The target is large ribosomal subunit protein bL25 from Bacillales.

Target sequence: MNRINLEAHPRLNMTKGERNSIRRRGDVPGVVYGKTREPQAIYITEESFKQLRGNGRTLVELTLDGDRISAMVHEVTRDIMNKKPLHIDLHAVNLAEPIHVEIPIFLDGLEAVEKKTNGIIQQQTREVLVKCLPTDVPQFILHNIAALSIGGSVTCGDLTMPSGVTMLSPTDEVVCSVIAAKNAPADTEIEPKEPELVHDTEGKGKNAADKVAR

Starting binder: DKFDLIKEIIKLLKDAFKSIIDYAKKNPDKIELTISFLNILYNAVNDLFYFLMYDFDDGVKDDDDYRKRQRYLATLVKLILEIEKFAEEIEKKQ

Modelled complex:
Amino acid sequence: MNRINLEAHPRLNMTKGERNSIRRRGDVPGVVYGKTREPQAIYITEESFKQLRGNGRTLVELTLDGDRISAMVHEVTRDIMNKKPLHIDLHAVNLAEPIHVEIPIFLDGLEAVEKKTNGIIQQQTREVLVKCLPTDVPQFILHNIAALSIGGSVTCGDLTMPSGVTMLSPTDEVVCSVIAAKNAPADTEIEPKEPELVHDTEGKGKNAADKVAR
Amino acid sequence: DKFDLIKEIIKLLKDAFKSIIDYAKKNPDKIELTISFLNILYNAVNDLFYFLMYDFDDGVKDDDDYRKRQRYLATLVKLILEIEKFAEEIEKKQ
Repeated sequence: MNRINLEAHPRLNMTKGERNSIRRRGDVPGVVYGKTREPQAIYITEESFKQLRGNGRTLVELTLDGDRISAMVHEVTRDIMNKKPLHIDLHAVNLAEPIHVEIPIFLDGLEAVEKKTNGIIQQQTREVLVKCLPTDVPQFILHNIAALSIGGSVTCGDLTMPSGVTMLSPTDEVVCSVIAAKNAPADTEIEPKEPELVHDTEGKGKNAADKVAR
Repeated sequence: DKFDLIKEIIKLLKDAFKSIIDYAKKNPDKIELTISFLNILYNAVNDLFYFLMYDFDDGVKDDDDYRKRQRYLATLVKLILEIEKFAEEIEKKQ
């Protein structure tokens, strides 16, 4: 699944028309760079680029002038209107050296828990920092939350890491919690007054349900 | 509404998975064809996941939109994993 092979060719930077010709063919101009590699202008063939999905966290193998280069996709710039790729940035990596990467966390059962508890799930941590080889980078972490009830929470220590992946985030860092839907601050009109009205720091904005999930 | 269309597409993808499972039960000797359909479905589900994850900027305007996107992303992740599991089971019979 993370074995996407991109066919790359060096770009000739002698004419600006060449870049436009590359895009008109459907090929994608780009650059490959790394700690031990000078930035090199390339283009990726349309046929090989079709294998690439999304704009990040994808390990690819580049074939460039008969050489094979392992790289992570850093960014794919796309046309706003037609979504055609305009440019690809690739970061060369060493497959034998572990990397630190943030992996998105998805929660299975959000709607069911909110209905069961009449509560709101707040997700305070959206990504977990992990250490793994580039070949072991997971696309996501899925955690089932069906057992959560009001006042319950999930921490990073509760997450299950795939094989070869070491979690670096603190184990006690909260991933999500369930709060009552009535915790919204809007149910207070003049509110129970802040007891310390004389302090200059009356910065008690209504706690808008602590929507830290993103 | 763009989220309504996404919801409908997810339902169709789930229904297609159920249809492939039913086909496999009725035609246990058609392993290659079943795997071909699973691959087509798998690619479609992944394409929607990556579109929703990275390319659906116009549809996420506020915190409510963000929460909807996260719910649909989790649903797609679960479907991806279910398809992978079923495909592994079918491939063992080959």

The structures here are computed rather than measured, so every effect on binding is a prediction.

The first variant is Y66->V/V77->F, both on the binder's helix 3. Y66 hydrogen-bonds to target R126, while V77 rests against the target's hydrophobic F106, F140 and L142. The variant ranks far worse than the starting binder, which remains the parent sequence. The model cannot place it reliably on the target. Phenylalanine may be too bulky, but either replacement could be responsible.

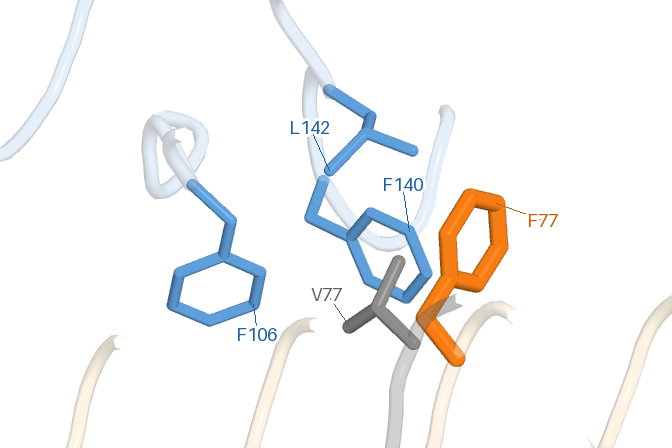
V77->F beside target F106, F140 and L142, with the old side chain gray, the new one orange and target residues blue. In every panel, a dashed line is a polar contact in that particular model; the text goes by what most predictions agree on, which may be fewer bonds.

R67->Q/R71->Q removes positive charge from helix 3, where R67 forms a salt bridge with target E114 and R71 lies against target E111. The ranking hardly moves, and the parent sequence stays. Q67 only grazes target L110, E114 and I121, while Q71 contacts L110 and E111, suggesting that the salt bridge is dispensable.

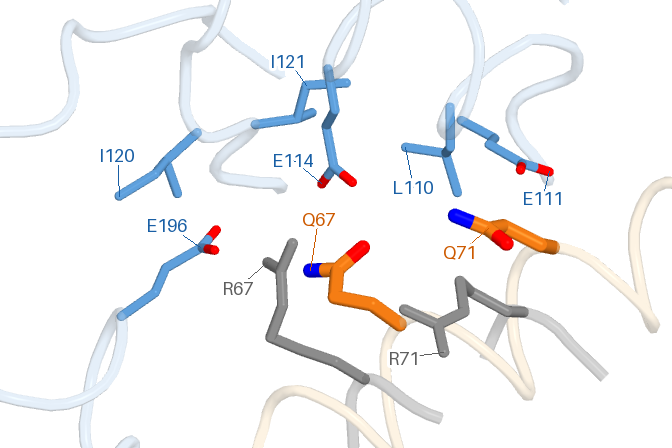
R67->Q/R71->Q with target residues including L110, E111, E114 and I121.

In Y50->K/L81->A, the helix 2 tyrosine being replaced touches target R53 and G54 and hydrogen-bonds to Q139. The leucine, on helix 3, covers target F140 and L142. This variant scores far below the parent sequence and has no dependable bound arrangement. Losing an aromatic ring and shortening a hydrophobic side chain probably removes useful packing, though their effects cannot be separated.

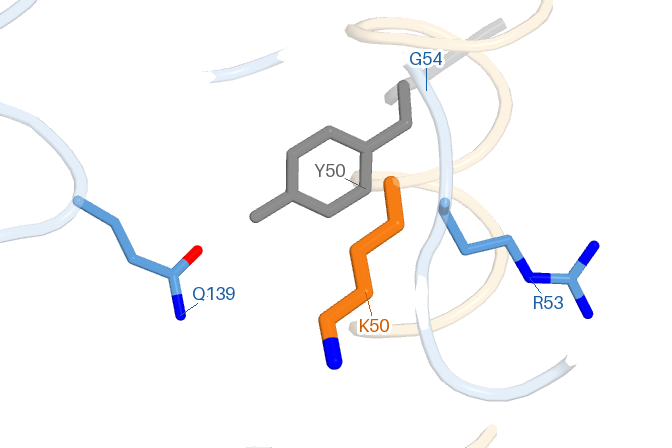
Y50->K near target R53, G54 and Q139.

Y66->K/V77->N again changes the tyrosine bonded to target R126 and the valine facing target F106, F140 and L142. By the model, it is far less likely to bind than the parent sequence. No convincing complex emerges, perhaps because asparagine's polar amide finds few hydrogen-bond partners among those greasy side chains.

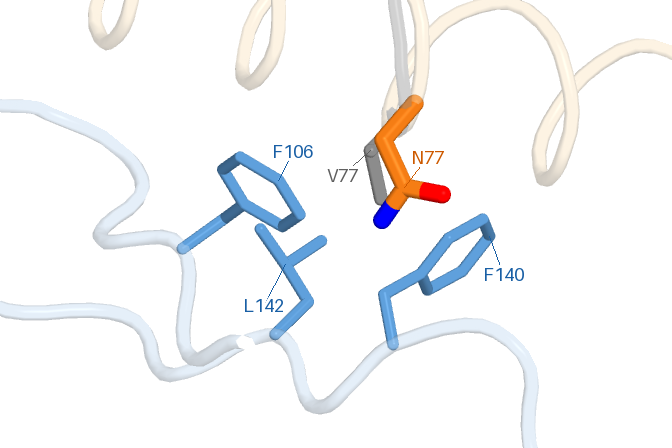
V77->N laid onto the earlier design's pose, beside target F106, F140 and L142.

R67->K keeps a positive charge at the position that pairs with target E114. It scores about level with the parent sequence and is not retained. The lysine makes no lasting target contact, another sign that this salt bridge contributes little.

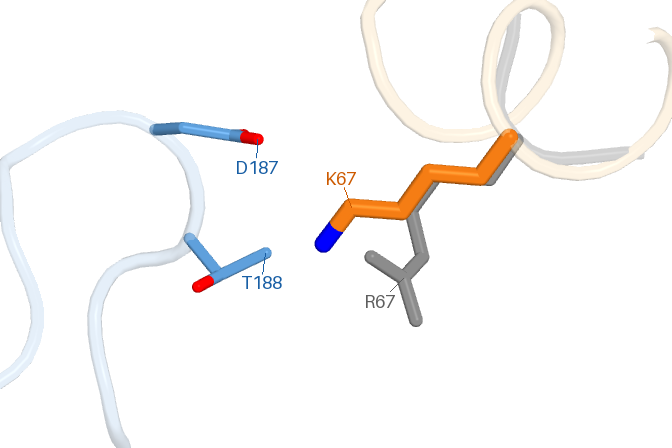
R67->K with the old binder laid onto the new pose, near target D187 and T188.

On helix 2, N43->R lengthens a residue that only brushes target R53. The variant ranks about the same, leaving the parent sequence in place. R43 finds no consistent partner, and although binder Y54 picks up target N55 and G56, those contacts bring no evident benefit.

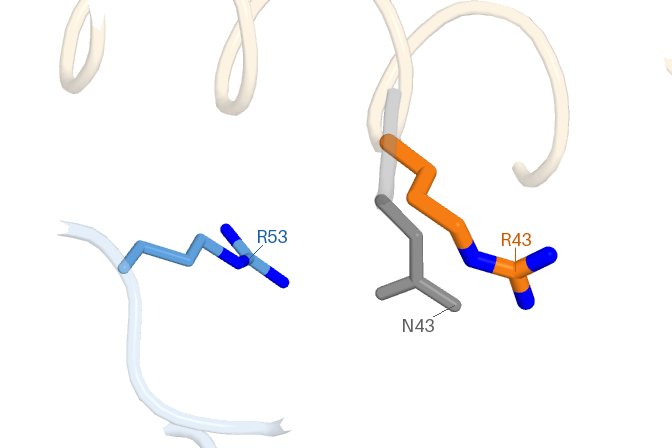
N43->R beside target R53.

V77->I adds a single carbon to the side chain nestled against target F106, F140 and L142. It ranks lower than the parent sequence. Isoleucine reaches the same residues, but the binder shifts. Its Y54 gains target G56 and its Q70 gains F106, while its L81 loses F140 and L142. Even a little extra bulk seems to lift neighboring side chains off this patch.

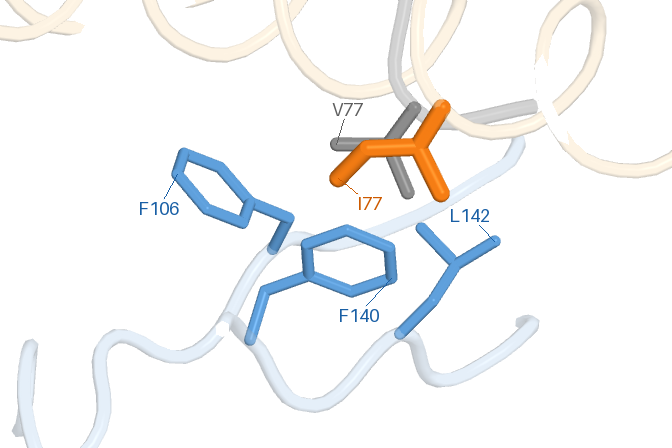
V77->I among target F106, F140 and L142.

Y66->K now appears alone, replacing the hydrogen-bond partner of target R126. It ranks better and becomes the parent sequence. K66 has no persistent target contact, so the contacts do not explain the gain. The result does point to asparagine as the problem in Y66->K/V77->N.

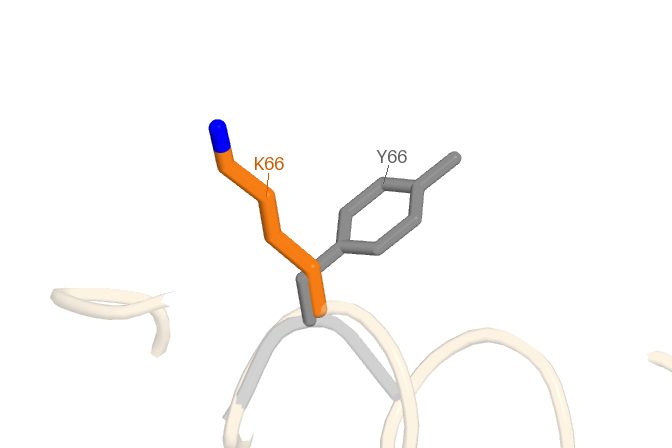
Y66->K with the old binder laid onto the new pose and no target residue close enough to draw.

A74->Y/V77->L enlarges neighbors on one face of helix 3. A74 lightly touches target F106, L107 and L142, and V77 sits against F106, F140 and L142. The pair ranks far lower than the parent sequence, and its placement on the target becomes uncertain. Crowding is a plausible cause, from either side chain or both.

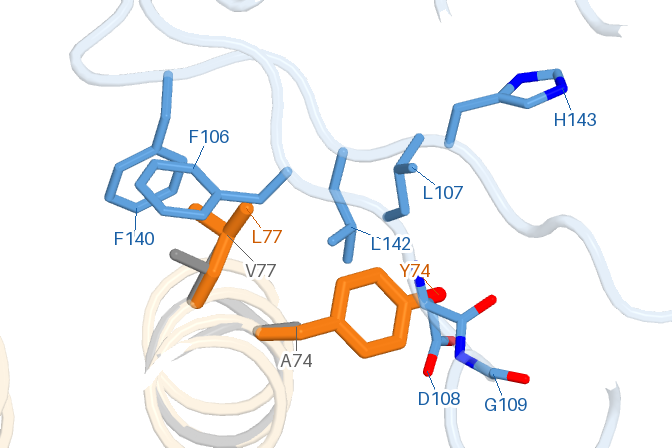
A74->Y/V77->L laid onto the earlier design's pose, with target residues including F106, L107, F140 and L142.

M53->R/V77->A changes a helix 2 methionine that leans on target F106 and trims the valine facing F106, F140 and L142. The variant scores above the parent sequence, and both replacements carry forward. The binder repositions, with its new R53 against target P104 and A77 against F140. Its Y50 gains packing with target Q139, and its Y54 with G56. Alanine may let the helix settle more comfortably, although the arginine could also account for the gain.

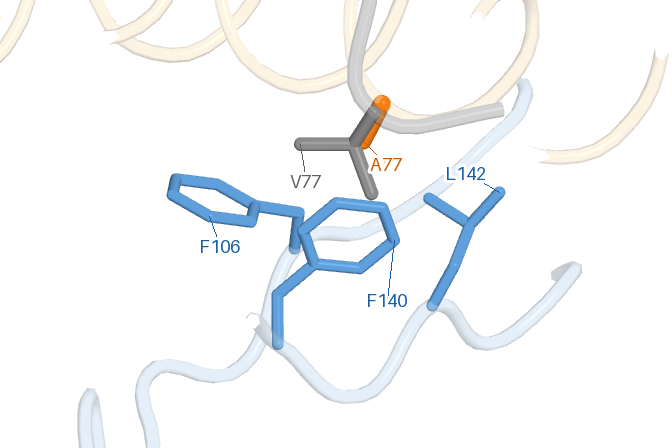
V77->A beside target F106, F140 and L142.

Next comes L73->I/A74->E on helix 3. L73 contacts target F106, and A74 skims F106, L107 and L142. Binding is far less likely than for the parent sequence, by the model. I73 keeps target F106, and E74 presses on F106 and L107. As the binder moves, its R53 trades target P104 for F106 and its Y54 loses G56. A charged carboxylate against a hydrophobic surface is a likely cost, though this pair does not isolate it.

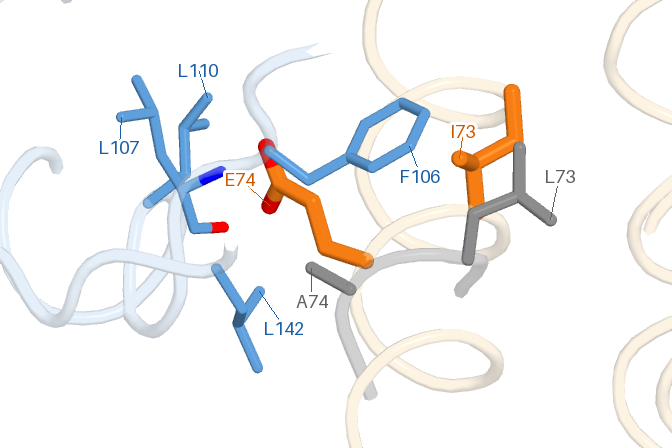
L73->I/A74->E near target F106, L107, L110 and L142.

I21->V/D63->E alters helices 1 and 3 at positions with no regular target contact. The ranking is essentially unchanged, so neither replacement is kept. The binder shifts, but neither new residue engages the target, which may be why these conservative changes matter little.

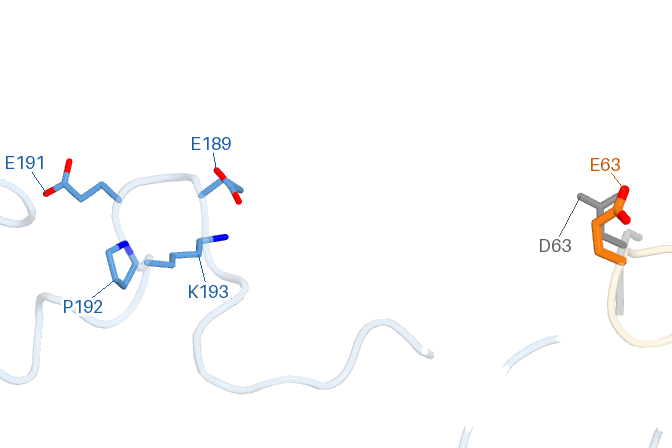
D63->E with target E189, E191, P192 and K193.

A77->L puts a larger side chain where alanine meets target F140. It scores far below the parent sequence, and the model finds no trustworthy docking position. As a lone replacement, it gives strong support to the idea that space at position 77 is tight and hydrophobicity alone is not enough.

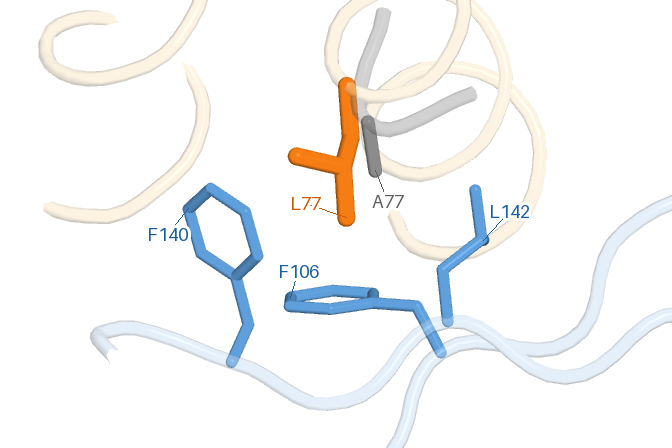
A77->L beside target F106, F140 and L142.

D63->E/Q70->H pairs a helix 3 position that lacks a stable target partner with one that grazes target F106, Q123 and R126. It ranks roughly level with the parent sequence, which stays. E63 remains unengaged, while H70 lies against target F106 and hydrogen-bonds to the L107 backbone. Binder K78 loses its packing with target D108, possibly offsetting those gains.

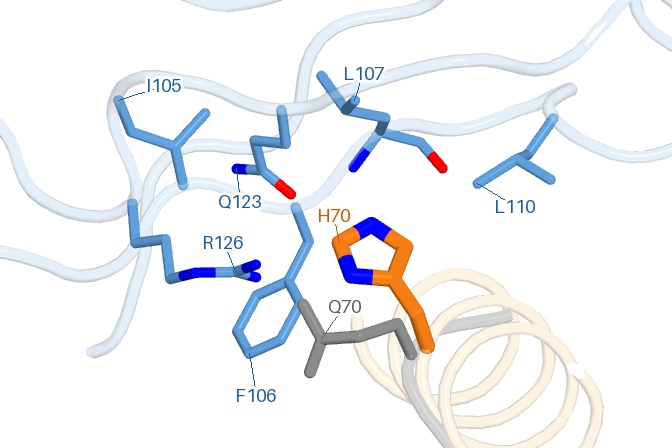
Q70->H with target residues including F106, L107, Q123 and R126.

I35->L/L73->I changes side-chain branching without changing size. I35, on helix 2, has no sustained target contact, whereas L73 rests on target F106. The variant ranks higher and takes over as the parent sequence. L35 stays out of the interface and I73 keeps F106, but the binder shifts. Its Y42 gains a hydrogen bond to target Q139 and its R53 moves from P104 to F106, while its Y50 and K78 lose packing with target Q139 and D108, respectively.

Either replacement may improve how the helices sit. Since isoleucine is tolerated at 73 here, glutamate looks the likelier culprit in L73->I/A74->E.

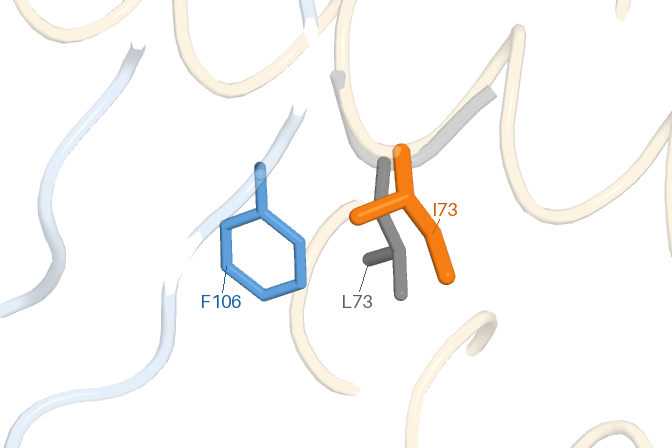
L73->I beside target F106.

D47->Y/E84->Q removes negative charge from helices 2 and 3. D47 forms a salt bridge with target R53, and E84 makes only glancing contact with target M1 and Q139. The variant ranks worse than the parent sequence and is dropped. Y47 has no steady partner, and Q84 just brushes M1. Binder F49 gains target Q139, but binder N43 and N46 both lose target R53. Disrupting the polar network around that arginine is a plausible cause, though E84->Q may contribute.

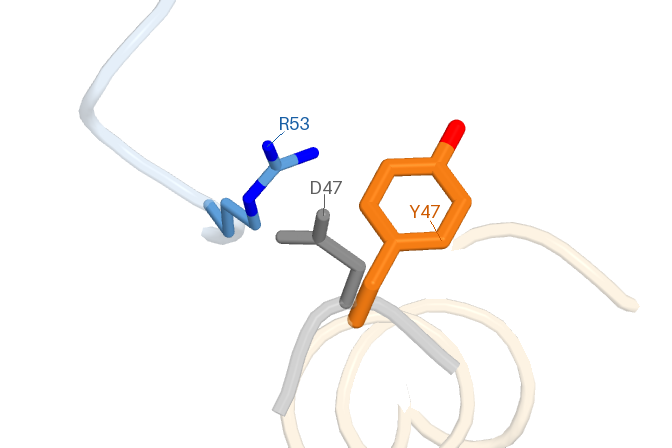
D47->Y beside target R53.

The best design overall carries I35->L/M53->R/Y66->K/L73->I/V77->A. It ranks far better than the starting binder, and its interface is predicted with confidence.

Final binder: DKFDLIKEIIKLLKDAFKSIIDYAKKNPDKIELTLSFLNILYNAVNDLFYFLRYDFDDGVKDDDDKRKRQRYIATLAKLILEIEKFAEEIEKKQ

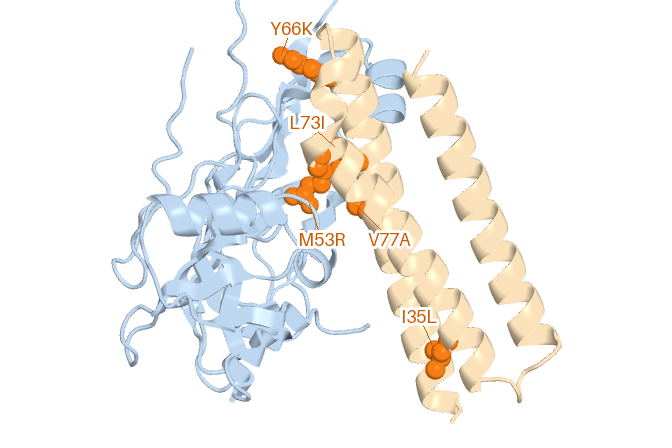
The final complex, with the target pale blue, the binder pale orange and side chains that differ from the start as orange spheres.

The predictions favor a binder that covers the target's F106, F140 and L142 with closely fitting hydrophobic side chains, here F49, I73, A77, I80 and L81, joined by the binder's long R53 at F106. Position 77 appears to suit a small nonpolar residue, and position 74 is best left as alanine among the options tried. Avoid bulk or polar groups at either.

Beside that patch, the predictions favor polar partners for target R53 and Q139. Binder D47 supplies a negative charge, Y42, N43 and N46 supply hydrogen bonds, and Y50 offers both a ring and a hydroxyl, with Y54 covering target G54 and N55 nearby. Variants that remove D47 or Y50 rank lower, although each carries another replacement.

Salt bridges from binder D57, R71 and K78 to target K83, E111 and D108, respectively, round out the modeled interface, though R71 and R67 both tolerate glutamine. Lysine is preferred to tyrosine at 66 despite losing a hydrogen bond. Against this target, how well the helices fit seems to matter more than adding contacts.